Engineer: The target is an integron-associated effector binding protein domain-containing protein from Bacilli, possibly a single domain of it: MKFSIMATERTNNFTDPAIQAKITGLWEKNSEAVKKAAEKGTVIACVYHEYESNYQGDYAVSLCFEETEQADFDTEKYTWKKYPIDRRDAQGILTTWRQIWSEEENQQLQRRYSFDFEQYAPDGEVTIFIAIAESDKEQLFS

The starting binder is a nanobody: QVQLVESGGGLVQAEGSLRLSCLVSGDMFSLYTLGWYRQAPGKQREFVARISRTGSTDYADSVRGRFTISKDNSKKTLYLQMGSLQPEDTAVYYCRLDWPIDYWGQGTQVTVSS

The predicted pose of the binder on its target:
């Protein structure tokens, strides 16, 4: 799957007091494009990239749309661990990120930190995709 | 700017019915997954019901068969029809838009007397 950037913010999970306003702004300022993409059945993604370090450091977050030819991100270049979001949980996205961070701290997940994304599928499902190192792939099959 | 305004709450006797409404401002109503949540005093906010963009519904087990979620895209309004109300349904009810951005209403009080 290929994604092209519509808009980008740079932020930090723990030190940026404007993080919520920045995330909200990505969607609100681009709402017409989001509406058109959703009407066409286009996959929308929130892509996390250009990590300064790990999840505690600064990163870029981009609102992206699925594309066919030219892309800023190509998911076929990497191996992914999928984290489906519990749509009943009011904090489902945040809960899932905290689970991911906990797995990383406990050495149960070896992240590549190339890019990671939240996929917003046309059917309303939301899934977090984490790029994994090749050793994690071997562990999943062993 | 997305705003959500709940209405239709109030005091009702056990076994009674209420219909909650949530009016949503903005152009993206038809694109969201929409939901109702509730919070009783001293408890965590809990899921009640959701409706997807395509109309698929999901309910908490505690309300299944008693509550019905629906929406009207032309009126940009989300509904919750609550039947067979019991005192344990007493809570502040919130509407939610959770895709792509998480928006919440201010809530409407529902009180069920025995």
């Amino acid at each position: 799957m290929k994604f092209s950037i519509m808009a980008t913010e740079r932020t930090n999970n723990f030190t940026d007091p404007a993080i919520q306003a920045k995330i909200t702004g990505l969607w609100e300022k681009n709402s017409e494009a989001v509406k058109k993409a959703a009407e066409k059945g286009t996959v929308i993604a929130c892509v996390y990239h250009e990590y300064e370090s790990n999840y505690q450091g600064d990163y870029a977050v981009s609102l992206c749309f699925e594309e066919t030819e030219q892309a800023d991100f190509d998911t076929e270049k990497y191996t992914w661990k999928k984290y489906p979001i519990d749509r009943r949980d009011a904090q489902g996205i945040l809960t899932t990120w905290r689970q991911i961070w906990s797995e990383e701290e406990n050495q149960q997940l070896q992240r590549r930190y190339s890019f990671d994304f939240e996929q917003y599928a046309p059917d309303g499902e939301v899934t977090i995709f984490i790029a994994i190192a090749e050793s994690d792939k071997e562990q999943l099959f062993s | 700017q997305v705003q959500l305004v709940e209405s239709g709450g109030g005091l009702v006797q056990a076994e009674g019915s209420l219909r909650l409404s949530c009016l949503v401002s903005g152009d993206m109503f038809s694109l969201y997954t929409l939901g109702w949540y509730r919070q009783a005093p001293g408890k965590q906010r809990e899921f009640v019901a959701r409706i997807s963009r395509t109309g698929s519904t999901d309910y908490a087990d505690s309300v299944r068969g008693r509550f019905t979620i629906s929406k009207d895209n032309s009126k940009k309004t989300l509904y919750l029809q609550m039947g067979s109300l019991q005192p344990e349904d007493t809570a502040v009810y919130y509407c939610r838009l959770d895709w792509p951005i998480d928006y919440w209403g201010q809530g409407t009080q529902v009180t069920v007397s025995s």

Where does it sit?

Analyst: Across a helical face, including target Trp27 and Ser31, a loop from Arg87 to Gln91, and a patch around Tyr120 and Gly124. Numbering is sequential along each chain, not an antibody scheme. Every structure and outcome here is computed, not measured.

Engineer: Each round mutates the parent, the best design so far. What does Ile101Phe do in CDR3, where the isoleucine rests on target Thr24 and Trp27?

Analyst: It is predicted to be damaging. Phenylalanine keeps those neighbours and adds Glu28, so lost contact is not the explanation; a rigid ring may fit the helix less well.

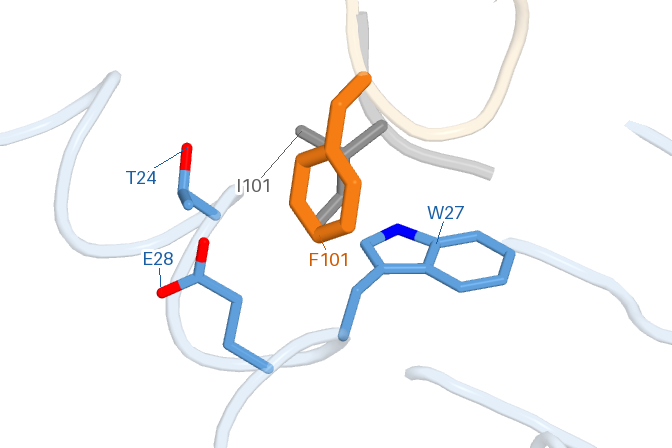
Ile101Phe with target Thr24, Trp27 and Glu28, showing the old side chain in gray, the new in orange and the target's residues in blue. Here and below, any dashes link polar atoms that lie close in one sampled model; the description keeps to bonds found in a majority of the models.

Engineer: What about Asp102Pro? That CDR3 aspartate only grazes target Ala90.

Analyst: This is predicted to be damaging, and the variant cannot be placed reliably. Proline restricts the backbone and might distort CDR3.

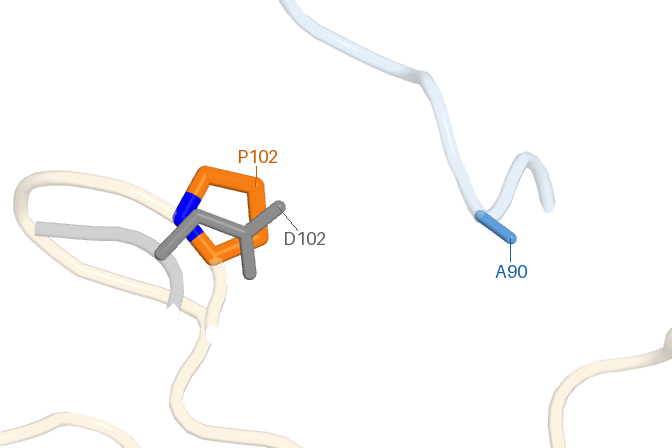
Asp102Pro with target Ala90.

Engineer: And Arg53Pro in CDR2, where the arginine brushes target Ala38 and Pro122?

Analyst: The mutation is predicted to be advantageous and enters the parent. Proline settles against target Gly124, suggesting that a compact side chain suits this spot.

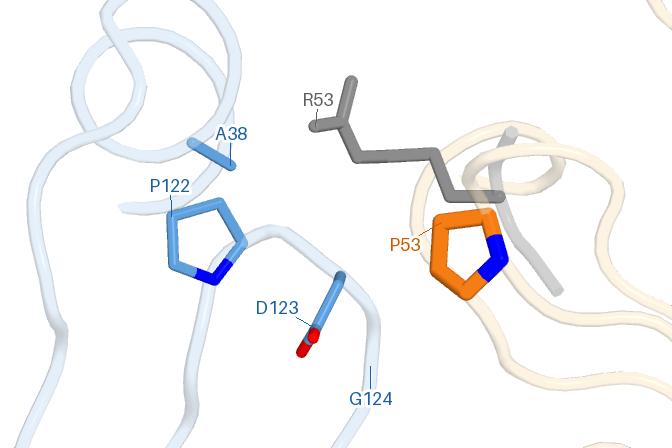
Arg53Pro with target Ala38, Pro122, Asp123 and Gly124.

Engineer: How do Met28Phe and Thr33Asp fare in CDR1? Met28 lies against target Ser31 and Val34, while Thr33 skims Arg87 and Gly124.

Analyst: Together they are predicted to be damaging. Asp33 forms a salt bridge with target Arg87, but Phe28 keeps only Ser31, and binder Trp99 leaves target Ile44. Either mutation could be responsible.

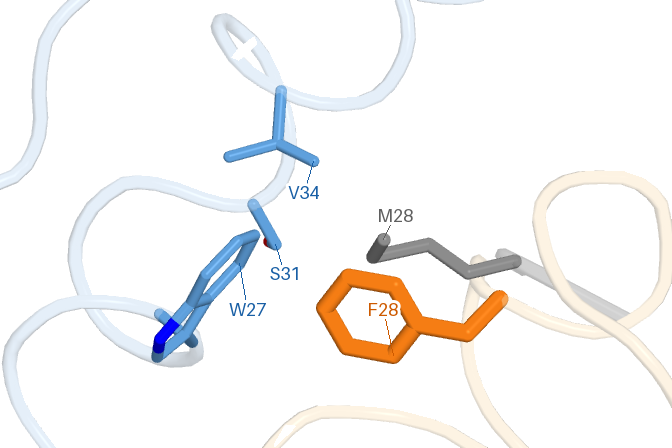
Met28Phe with target Trp27, Ser31 and Val34.

Engineer: Take Leu31Ile with Arg50Tyr. Leu31 in CDR1 meets target Lys35 and Ala38; Arg50 in CDR2 presses against target Arg87, a like charge.

Analyst: The pair is predicted to be advantageous, and both carry forward. Ile31 keeps the same neighbours, and Tyr50 still lies against Arg87, although binder Asp98 loses its salt bridge there. Relieving repulsion is a plausible reason, but the mutations are not separated.

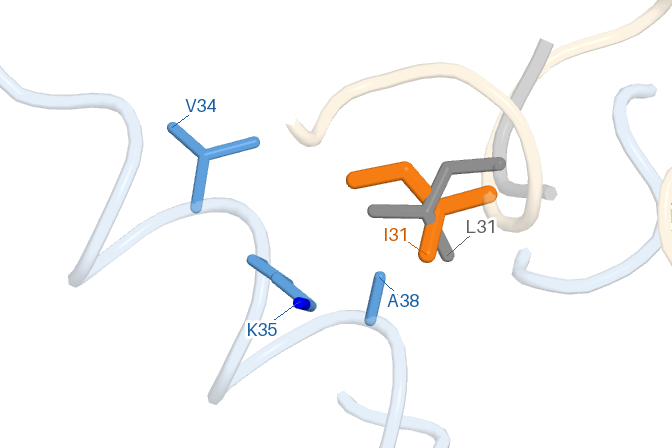
Leu31Ile with target Val34, Lys35 and Ala38.

Engineer: What of Thr33Asp alone? In this parent, the threonine hydrogen-bonds to target Arg87.

Analyst: It is predicted to be severely damaging. The salt bridge forms, but binder Tyr37 loses its hydrogen bond to the target Arg88 backbone, Thr54 leaves target Asp123, and Trp99 leaves target Tyr120. In this setting, pairing the charges may pull the binder out of position.

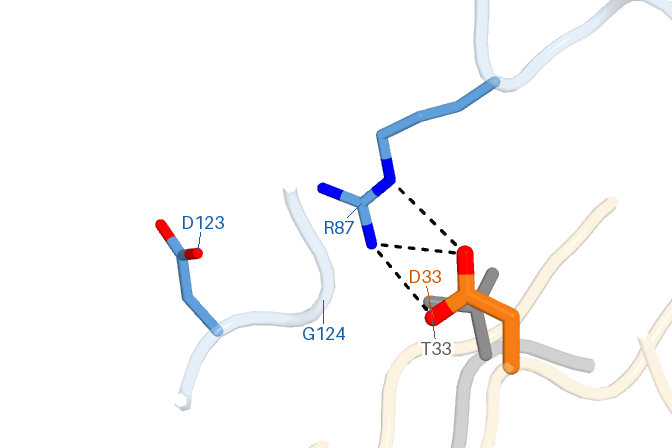
Thr33Asp with target Arg87, Asp123 and Gly124.

Engineer: And Pro53Tyr, with the proline now resting on target Asp123?

Analyst: That is predicted to be highly damaging, with no dependable binding arrangement. Proline beats both arginine and tyrosine, so space may be tight, or CDR2 may benefit from its stiffness.

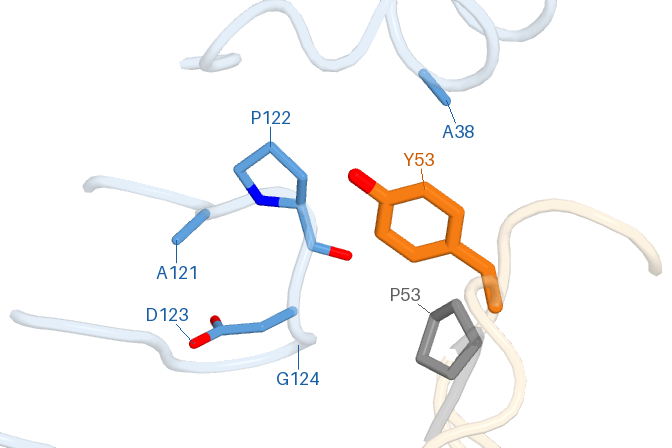
Pro53Tyr with target Ala38 and Ala121 through Gly124.

Engineer: Consider Tyr32Leu with Pro100Glu. Tyr32 in CDR1 has no consistent partner, and Pro100 in CDR3 sits on target Trp27 and Tyr120.

Analyst: They are predicted to be tolerated, with little net change, so the parent stays. Leu32 reaches target Tyr120. Glu100 contacts target Ile23 and Ile93 and hydrogen-bonds to Tyr48, but lies against the like-charged Glu118. Binder Ile101 leaves target Trp27, and Tyr103 loses its hydrogen bond to target Glu28. Gains and losses may cancel.

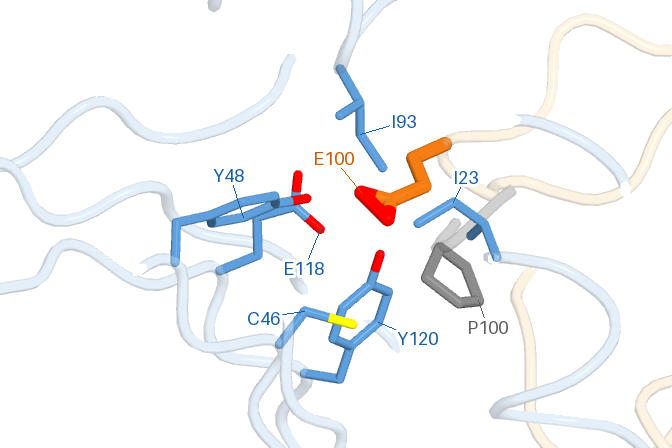
Pro100Glu with target Ile23, Cys46, Tyr48, Ile93, Glu118 and Tyr120, the old binder overlaid on the new pose.

Engineer: What happens with Asp98Glu and Tyr103Phe in CDR3? Asp98 hardly reaches target Arg87, and Tyr103 hydrogen-bonds to target Glu28.

Analyst: The combination is predicted to be damaging. Glu98 still only brushes Arg87, while Phe103 touches Glu28 without a hydroxyl to bond with it. That lost bond may matter, though binder Ile101 also slips off target Thr24.

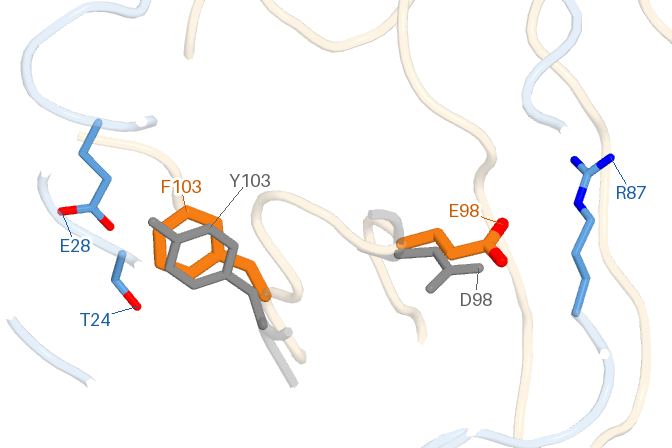
Tyr103Phe and Asp98Glu with target Thr24, Glu28 and Arg87.

Engineer: How about Tyr50Glu, replacing the ring against target Arg87?

Analyst: It is predicted to be strongly damaging, and the complex has no reliable pose. Opposite charge is apparently not enough; the ring may offer arginine a flat surface that glutamate cannot.

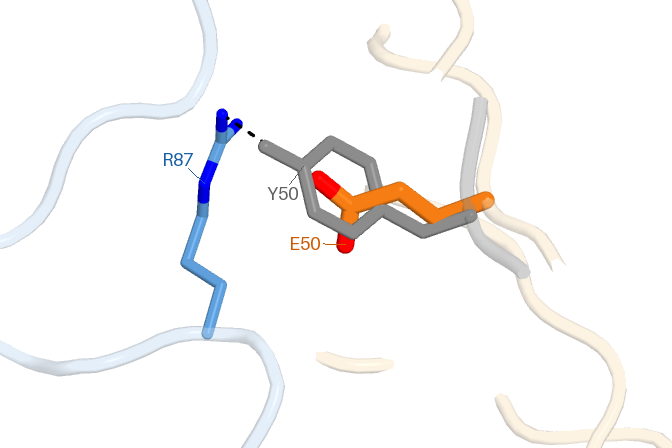
Tyr50Glu with target Arg87.

Engineer: And Tyr50Asp with Ile101Leu? The old residues lie against target Arg87 and against Thr24 and Trp27, respectively.

Analyst: This pairing is predicted to be damaging. Asp50 makes a salt bridge to Arg87, but binder Thr33 loses its hydrogen bond there, and Leu101 only skims target Trp27 and Glu28. Poorer packing at either position could explain it.

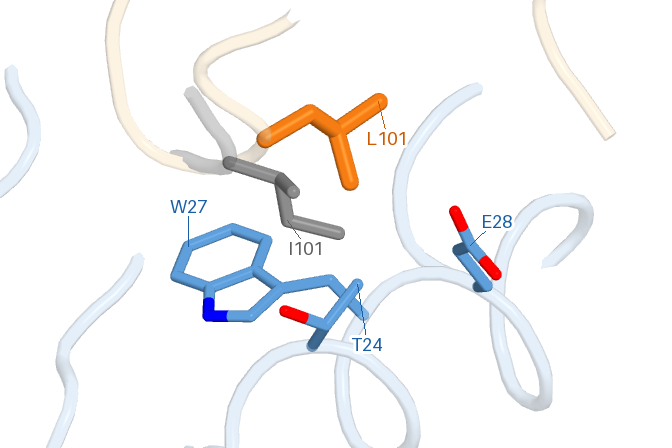
Ile101Leu with target Thr24, Trp27 and Glu28.

Engineer: What about Arg96Val with Pro100Asn? Arg96 in CDR3 contacts target Ala90 and hydrogen-bonds to its backbone; Pro100 covers target Trp27 and Tyr120.

Analyst: These are predicted to be very damaging, leaving the pose uncertain. Valine cannot make that side-chain bond, and asparagine lacks proline's rigid, nonpolar ring. The earlier tolerance of Glu100 casts suspicion on losing Arg96, without proving it.

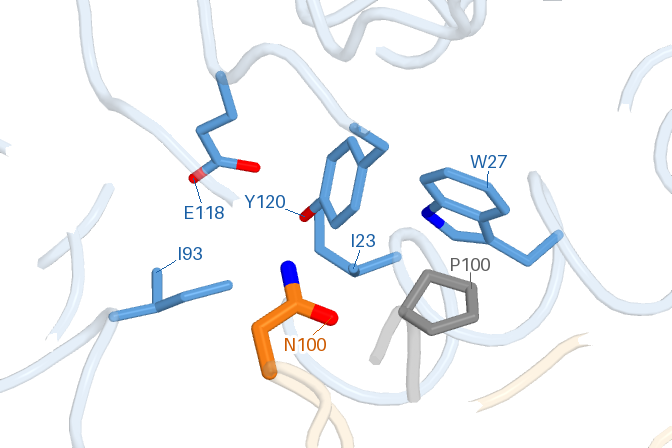
Pro100Asn with target Ile23, Trp27, Ile93, Glu118 and Tyr120, the variant overlaid on the earlier design's pose.

Engineer: Take Asp27Tyr with Asp58Gln. Asp27 in CDR1 grazes target Lys35, and Asp58 in CDR2 forms a salt bridge with target Arg88.

Analyst: The round is predicted to be severely damaging. Tyr27 lies against target Ser31 and Lys35, but Gln58 finds no lasting partner, and binder Met28 and Pro53 lose target Ser31 and Asp123. The broken salt bridge is a likely contributor, though it is not isolated.

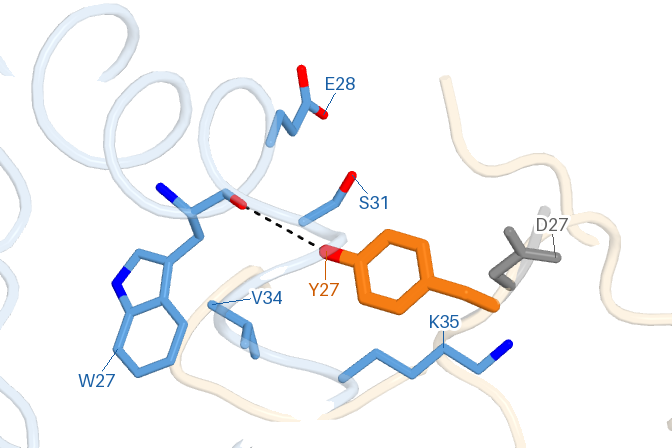
Asp27Tyr with target Trp27, Glu28, Ser31, Val34 and Lys35.

Engineer: How do Tyr32Phe and Trp99Gly fare? Tyr32 lacks a regular contact, while Trp99 in CDR3 lies against target Ile93, Tyr120 and Val126.

Analyst: Jointly they are predicted to be advantageous, and both join the parent. Gly99 makes only faint contact, but Phe32 now meets target Trp27 and Tyr120, and binder Asp27 hydrogen-bonds to target Ser31. Removing tryptophan may make room for the other ring, though neither mutation can take sole credit.

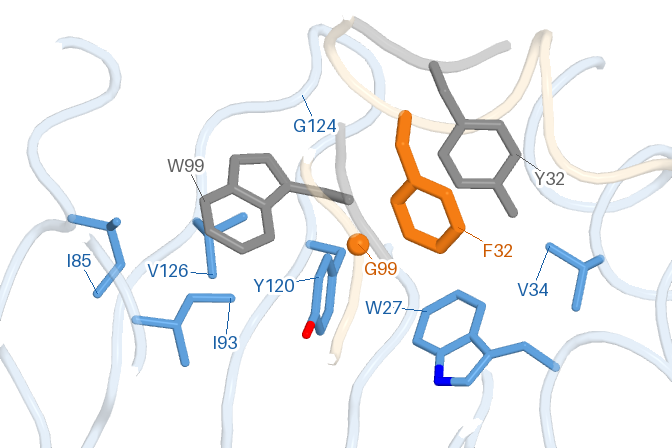
Trp99Gly and Tyr32Phe with target Trp27, Val34, Ile85, Ile93, Tyr120, Gly124 and Val126.

Engineer: What do Met28Phe and Thr33Asp do on this parent? Met28 touches target Trp27, and Thr33 brushes target Arg87, Asp123 and Gly124.

Analyst: Here they are predicted to be advantageous, and both are kept. Phe28 spreads over target Trp27, Glu28, Ser31 and Val34. Asp33 pairs with target Arg87, and binder Tyr37 regains its bond to the Arg88 backbone. That salt bridge also appears in damaging rounds, so context seems decisive: the intervening mutations at binder positions 31, 32, 50 and 99 may let the pair fit.

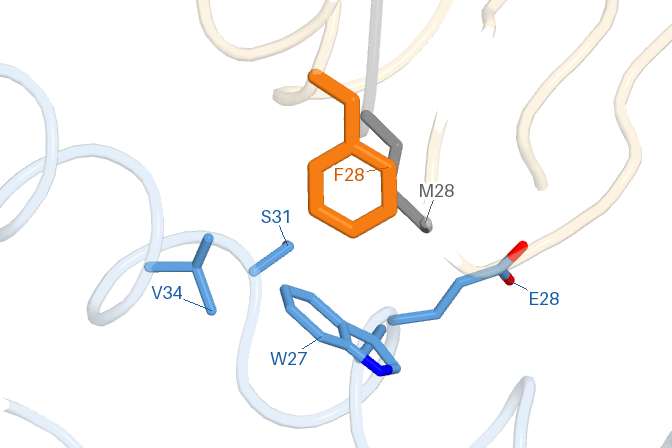
Met28Phe with target Trp27, Glu28, Ser31 and Val34.

Engineer: And Tyr50Phe with Tyr59Phe in CDR2? Tyr50 lies against target Arg87, and the Tyr59 backbone hydrogen-bonds to target Arg88.

Analyst: They are predicted to be tolerated, making no real difference, and the parent stands. Both contacts persist, suggesting that neither hydroxyl is needed.

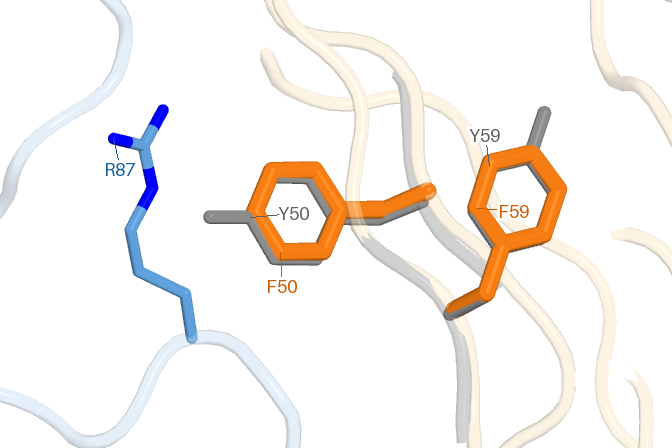
Tyr50Phe and Tyr59Phe with target Arg87.

Engineer: Which design comes out best?

Analyst: The one carrying Met28Phe, Leu31Ile, Tyr32Phe, Thr33Asp, Arg50Tyr, Arg53Pro and Trp99Gly. It is predicted to be far better than the start, with a confidently modelled interface: QVQLVESGGGLVQAEGSLRLSCLVSGDFFSIFDLGWYRQAPGKQREFVAYISPTGSTDYADSVRGRFTISKDNSKKTLYLQMGSLQPEDTAVYYCRLDGPIDYWGQGTQVTVSS

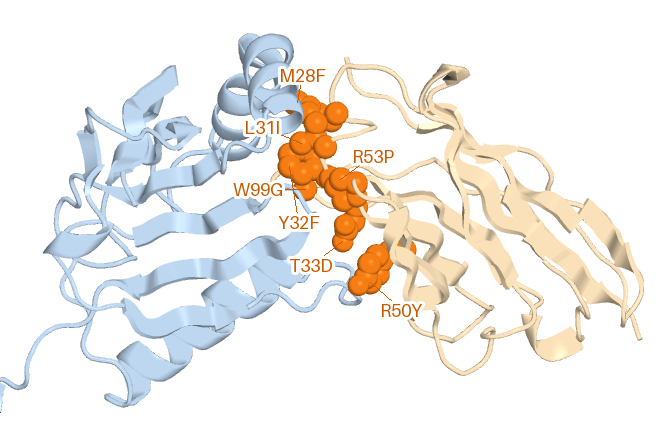
The whole final complex, with the target pale blue, the binder pale orange and side chains that differ from the start as orange spheres.

Engineer: What does this target want from a binder?

Analyst: Along the helical face and at target Tyr120, the predictions favor closely fitted nonpolar side chains: binder Phe28, Ile31, Phe32, Pro100 and Ile101, with Phe32 accompanied by Gly99. Polar support comes from binder Asp27 to target Ser31 and binder Tyr103 to target Glu28.

At the target's loop, they favor an aromatic ring at binder position 50 against Arg87, Asp58 paired with Arg88, and Arg96 bonding to the Asp89 and Ala90 backbone. Binder framework residues Tyr37, Phe47 and Trp104 contact that loop too. Compact Pro53 suits target Asp123 and Gly124.

The predictions argue against acids at binder position 50, bulk at 53, phenylalanine at 101 and proline at 102, and suggest caution in replacing Asp58 or Arg96. Asp33 is favored only alongside Phe28 in the reshaped interface, so a salt bridge to target Arg87 is worth judging by the packing around it.